The binder covers a surface of an ACT domain-containing protein from Bacillota where a helix lies beside an exposed strand, with loops at the margins. Nothing has been tested at the bench: the structures and all changes in binding are a model's predictions.

Target sequence: MSNEEKYLLVEESIAPDIFKKVLEAKKYLATGKARNSSEAVRLADISRSAFYKYKDRVMEYNSNASGNIVTFYLTMEDIPGVLSSVINHLAEYGANILTINQNIPSDGIAAVTVSIRMTDVTLEEQPLMQRLRDLHGVVQVSKVS

Starting minibinder, 63 residues: SRKLTLAEFFARLEYLARNGEVKEARRLVKRFKKNHPDIEELKFRVYKNGSWQLTLTQRPESR

Structure prediction before any mutation:
Amino acid sequence: MSNEEKYLLVEESIAPDIFKKVLEAKKYLATGKARNSSEAVRLADISRSAFYKYKDRVMEYNSNASGNIVTFYLTMEDIPGVLSSVINHLAEYGANILTINQNIPSDGIAAVTVSIRMTDVTLEEQPLMQRLRDLHGVVQVSKVS
Amino acid sequence: SRKLTLAEFFARLEYLARNGEVKEARRLVKRFKKNHPDIEELKFRVYKNGSWQLTLTQRPESR
Repeated sequence: MSNEEKYLLVEESIAPDIFKKVLEAKKYLATGKARNSSEAVRLADISRSAFYKYKDRVMEYNSNASGNIVTFYLTMEDIPGVLSSVINHLAEYGANILTINQNIPSDGIAAVTVSIRMTDVTLEEQPLMQRLRDLHGVVQVSKVS
Repeated sequence: SRKLTLAEFFARLEYLARNGEVKEARRLVKRFKKNHPDIEELKFRVYKNGSWQLTLTQRPESR
């Protein structure tokens, strides 16, 4: 017997409207346009019950040229522990680190480029980016590709 | 001797590099790669001004 969940890939244009609104609400939370789920569901015009019913079951598919490989550019304070905190959070999120390049620090700021592969197609990049931005010592996080 | 996590490795490498301990940093990199067969590529470069660059490529889990 298997407890593994099965997923379908569905073209966005034919997806039920409720799923698209759930994705919008998740995006509002991830980008900070909504401070909480109550605000997010209001902005996306859905009920809280619908949001919680689907939020962990409907995800955007990552379709970049390298499949589910994402590259981030981070700047961080040049202080001990910031990079290791970033790496630890990537691993906890379920991101396999493929490449890390830490460039020469300048004016107290270190630049890092990280390439990751999500271990599961259901993992989303925007919530990860926001979590990284919120870490102590992280100044900027942007997607490169 | 317990294996270092990736985060512990980076913290220790950063410390050694910031203190100019280049030879010890290179030994740490070599030891870490030896103890982590899931790493496909690990390249460590140190520049004259004391800055450094690390390229690490991990093999994705296959199962």

The binder's first helix rests against target L83, S84, I87 and I100, while its second strand pairs with the target backbone at L98 and I100. Each round makes one replacement in the parent, the best design so far.

The first round changes Q to D at position 53, in the binder's second strand, and predicted binding is unchanged. A hydrogen bond to target N103 gives way to packing on N101, and the binder shifts, trading contacts elsewhere. The starting design remains the parent.

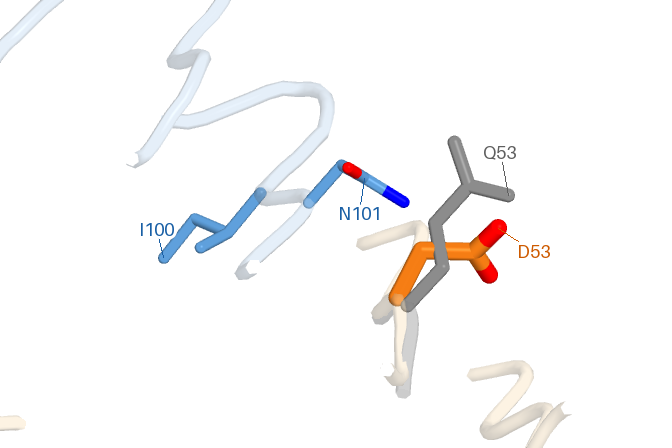
Q to D at position 53 near target I100 and N101, with the old side chain gray, the new one orange and target residues blue. Here and below, any dashes link polar atoms that lie close in one sampled model; the discussion ignores those that don't recur across predictions.

Replacing N with T at position 49, in a binder loop, has a neutral predicted effect. Threonine packs on target I104, which asparagine only grazes, but that is not enough to displace the parent.

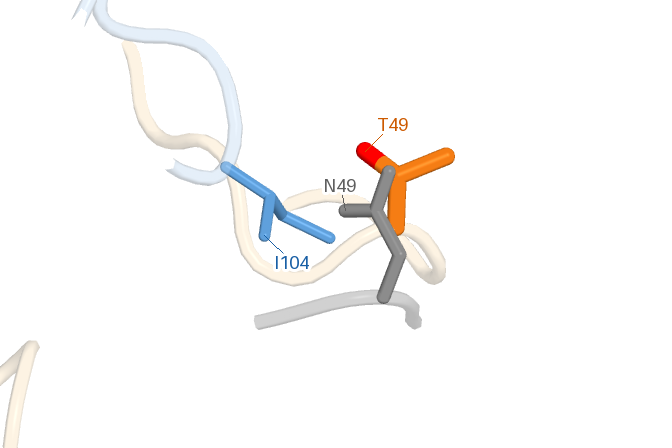
N to T at position 49, beside target I104.

With R to N at position 18, in the first helix, the binder is predicted to bind about as well. Arginine's salt bridge and hydrogen bond to target D78 disappear, and asparagine bonds to Q102 in a shifted pose. Binder E14 also escapes the like charge of D78, which may offset the loss. The parent keeps arginine.

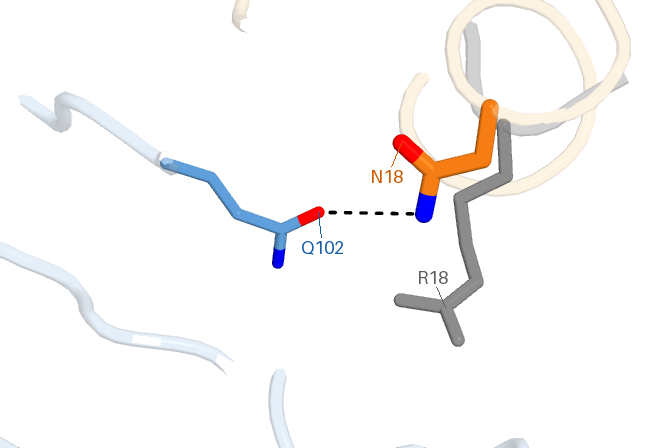
R to N at position 18, with target Q102.

T to D at position 55, in the second strand, leaves predicted binding level. Threonine only brushes target I100 and N101 here, and aspartate is just as loosely placed by L98 and T99. Binder Q53 loses its bond to N103 at no evident cost, and threonine stays.

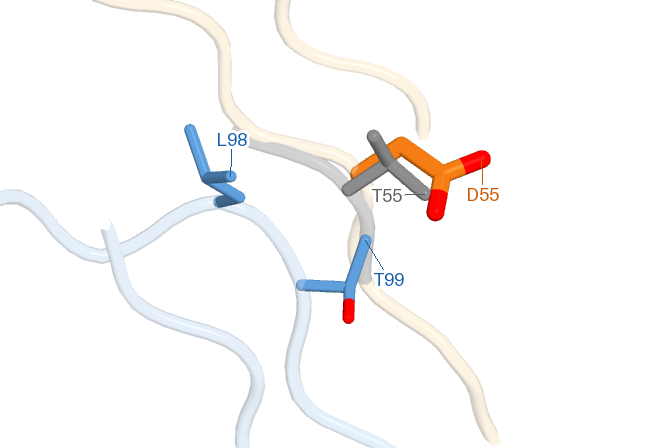
T to D at position 55, near target L98 and T99.

Farther along that strand, Q to A at position 58 makes no appreciable predicted difference. Alanine packs on target L98 and preserves the backbone hydrogen bond to it, which needs no particular side chain. The parent is unchanged.

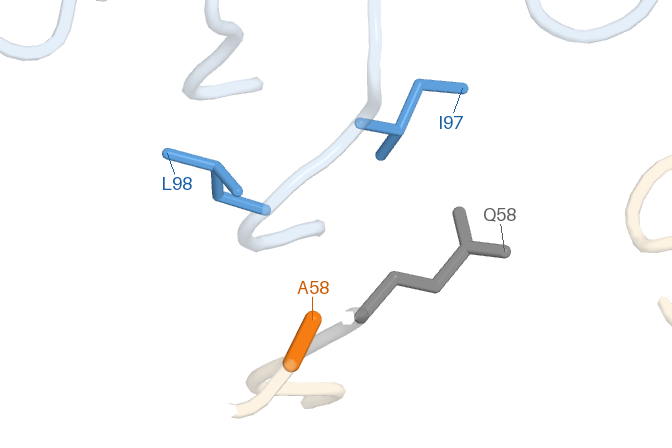
Q to A at position 58, with target I97 and L98.

Q to M at position 53 is predicted to neither boost nor diminish binding, and is set aside. Methionine gives up the hydrogen bond to target N103 and only skims N101 through N103. As with aspartate, that bond appears dispensable.

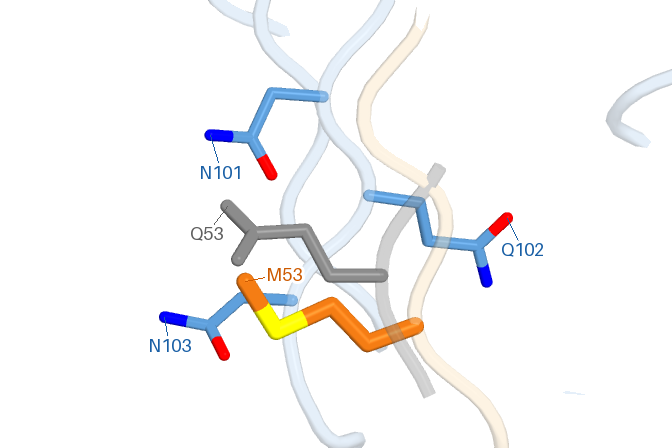
Q to M at position 53, alongside target N101, Q102 and N103.

Changing P to D at position 60, in the loop after the second strand, is predicted to boost binding. Aspartate retains proline's packing on target L98 and R117 and adds a salt bridge to R117, a likely source of the gain. Binder Q58 also bonds to the I97 backbone, and E14 no longer sits close to D78, though S51 loses its packing on I104. This design becomes the parent.

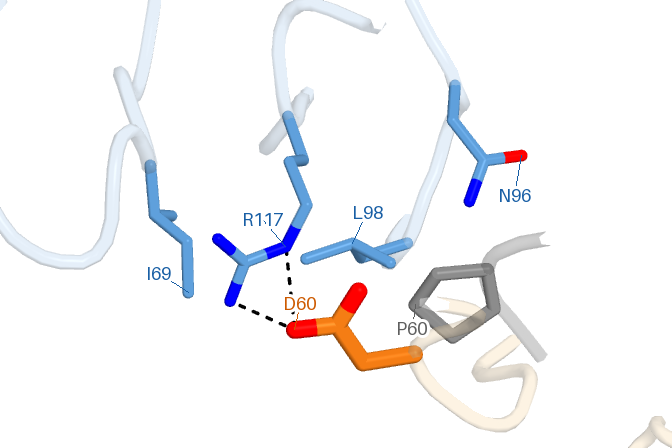
P to D at position 60, among target I69, N96, L98 and R117.

For E to I at position 14, in the first helix, the predicted effect is negative. The parent's glutamate packs on target P80 and hydrogen-bonds to the G81 backbone, a bond isoleucine's side chain cannot make. The variant's placement is too uncertain to interpret its contacts, so that explanation is tentative. Glutamate stays.

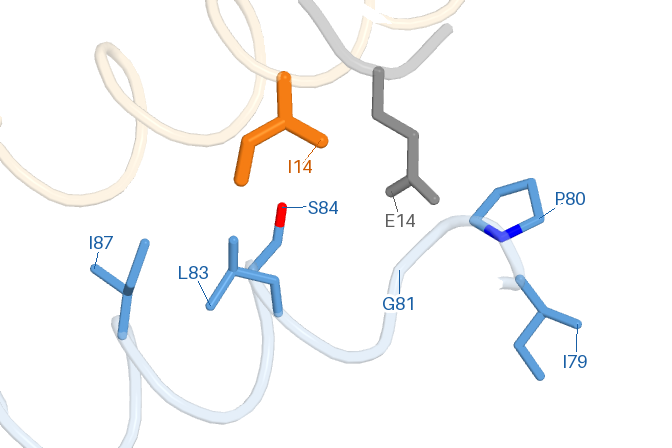
E to I at position 14, with target I79, P80, G81, L83, S84 and I87.

A round with Q to L at position 58 yields similar predicted binding, and the parent stands. Glutamine's bond to the target I97 backbone and its packing on I97 and L98 are lost, but the backbone pairing with L98 survives, as it does with alanine.

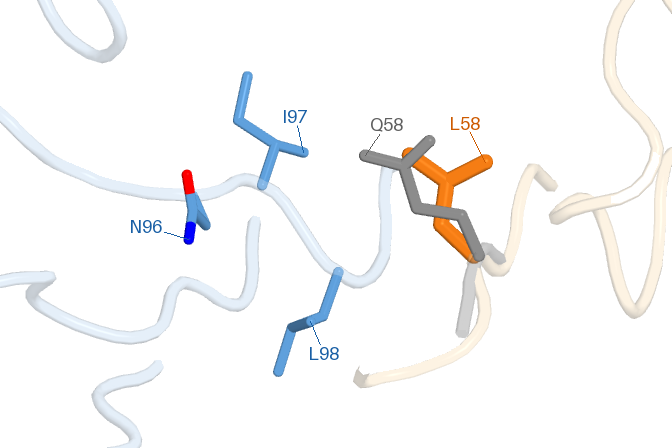
Q to L at position 58, next to target N96, I97 and L98.

Q to W at position 58 is predicted to diminish binding. Tryptophan bonds to the target I97 backbone but loses the pairing with L98. Binder L54 also loses its backbone bond to Q102, and D60 its packing on L98 and R117. The bulky ring seems to disturb a strand alignment that smaller residues allow, and it is not kept.

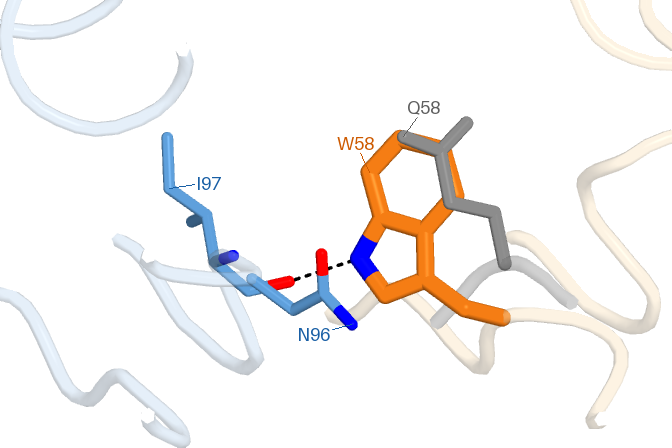
Q to W at position 58, next to target N96 and I97.

The design with F to H at position 10, in the first helix, is predicted to bind far better. Histidine still packs on target L83 and I87 and adds a hydrogen bond to Q102, while binder L6 takes over the contact with I100. Binder S51 and Q53 gain packing on I104 and N103, respectively. A ring with polar nitrogens plausibly suits this border between greasy and polar side chains. The new parent carries both H10 and D60.

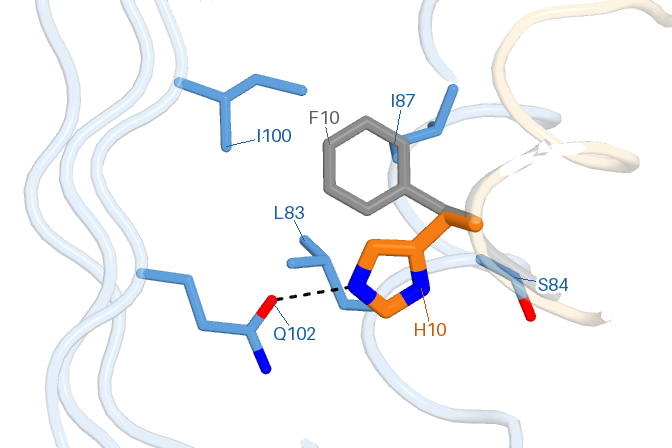
F to H at position 10, among target L83, S84, I87, I100 and Q102.

W to Y at position 52, in the second strand, has a negative predicted effect. Both rings pack on target Q102, tyrosine adds a hydrogen bond to it, and binder S62 gains packing on R117. These contacts do not explain the decline. Tryptophan is retained.

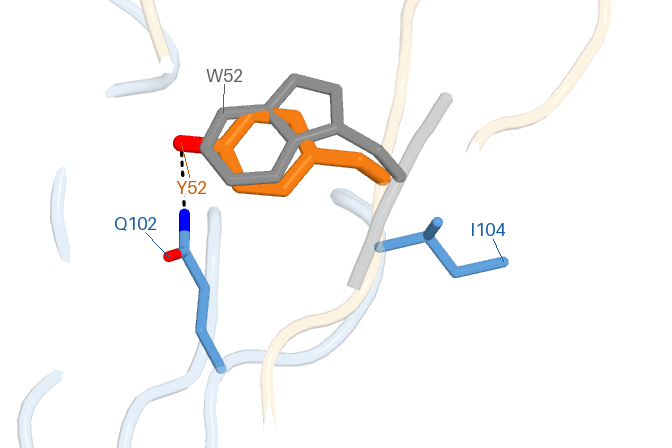
W to Y at position 52, with target Q102 and I104.

After T to I at position 55, the binder is predicted to bind worse. In this parent threonine hydrogen-bonds to target N101, whereas isoleucine makes only glancing contact with I100 and N101, and binder Q53 loses its packing on N103. The missing hydroxyl probably matters now, unlike in the aspartate round, when threonine had no such bond to lose. Threonine stays.

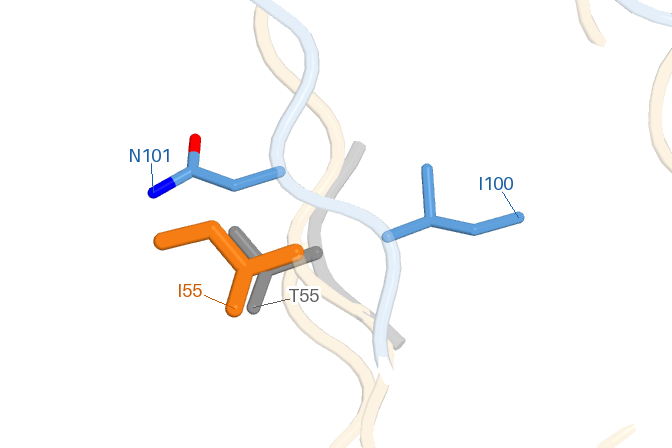
T to I at position 55, beside target I100 and N101.

At the binder's C-terminus, R to Q at position 63 does not move predicted binding. Neither residue makes lasting contact with the target, and the parent is kept.

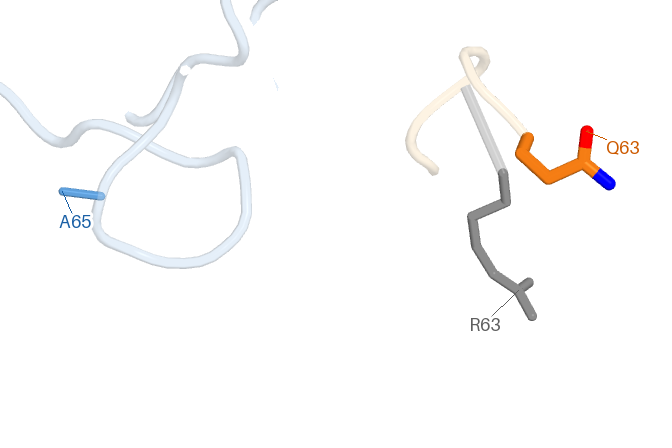
R to Q at position 63, with target A65.

L to G at position 56, in the second strand, is predicted to diminish binding sharply. Leucine's backbone bond with target I100 vanishes, glycine scarcely reaches L98, and binder L6 comes away from I100. Glycine could form the same backbone bond, so its flexibility and missing side chain probably unsettle the strand. Leucine remains.

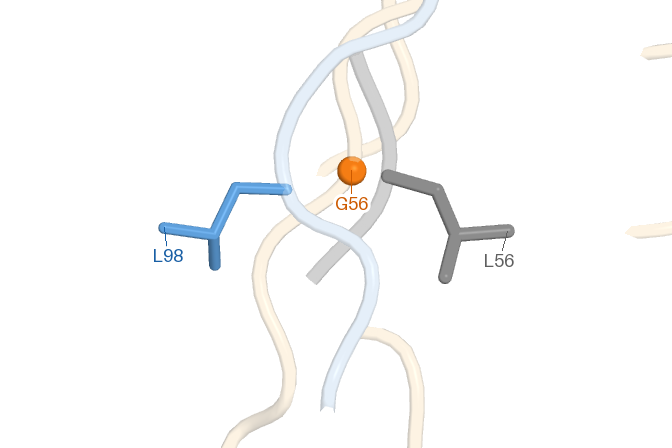
L to G at position 56, near target L98.

For E to H at position 14, the predicted effect is strongly negative. Histidine bonds to target D78 and packs on D78 through P80, but gives up the G81 backbone bond. Binder R18 exchanges its D78 salt bridge for a bond to that residue's backbone and loses its packing on I79. Together with the isoleucine result, this suggests that glutamate's reach to G81 matters, so it stays.

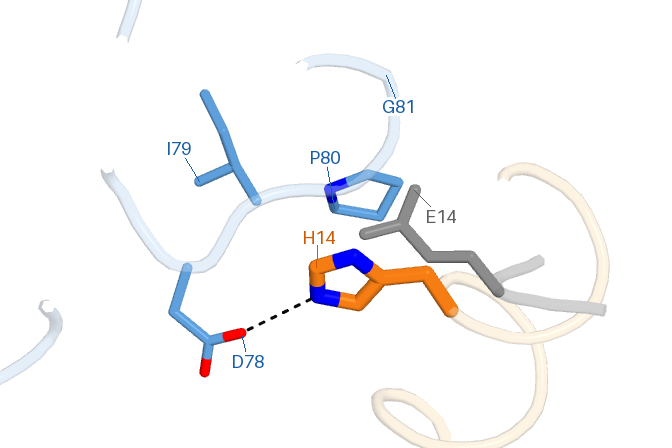
E to H at position 14, against target D78, I79, P80 and G81.

The best design overall carries P to D at position 60 and F to H at position 10. It is predicted to bind far better than the starting design, with a confidently modelled interface.

Final sequence: SRKLTLAEFHARLEYLARNGEVKEARRLVKRFKKNHPDIEELKFRVYKNGSWQLTLTQRDESR

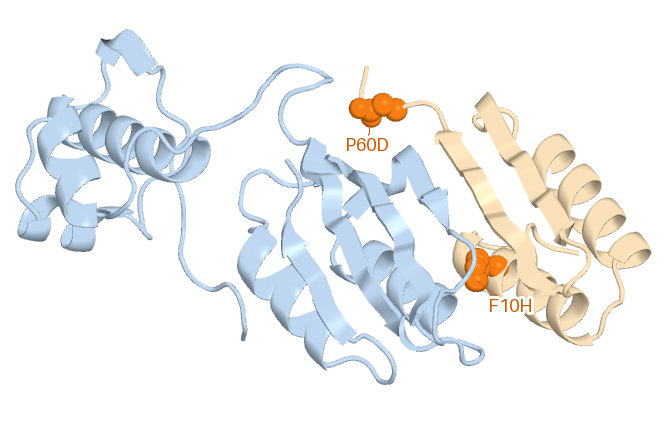
The final complex, with the target pale blue, the binder pale orange and the side chains that differ from the start as orange spheres.

Against this target, the predictions favor a binder strand whose positions 54, 56 and 58 pair with the backbone of Q102, I100 and L98. Beside it, nonpolar binder residues L6 and A7 cover target I87, with L6 also reaching I97 and I100. Position 10 does best with a ring that both packs on L83 and I87 and hydrogen-bonds to Q102. The other preferences are an acid at 60 facing target R117, glutamate at 14 for the G81 backbone, threonine at 55 for N101, and tryptophan at 52 against Q102.

Binder positions 18, 49, 53 and 63 tolerate the replacements tried, and 58 accepts alanine or leucine. The predictions argue against glycine at 56, tryptophan at 58, isoleucine or histidine at 14, isoleucine at 55 and tyrosine at 52. New polar contacts appear most useful when they leave the strand pairing and the existing packing in place.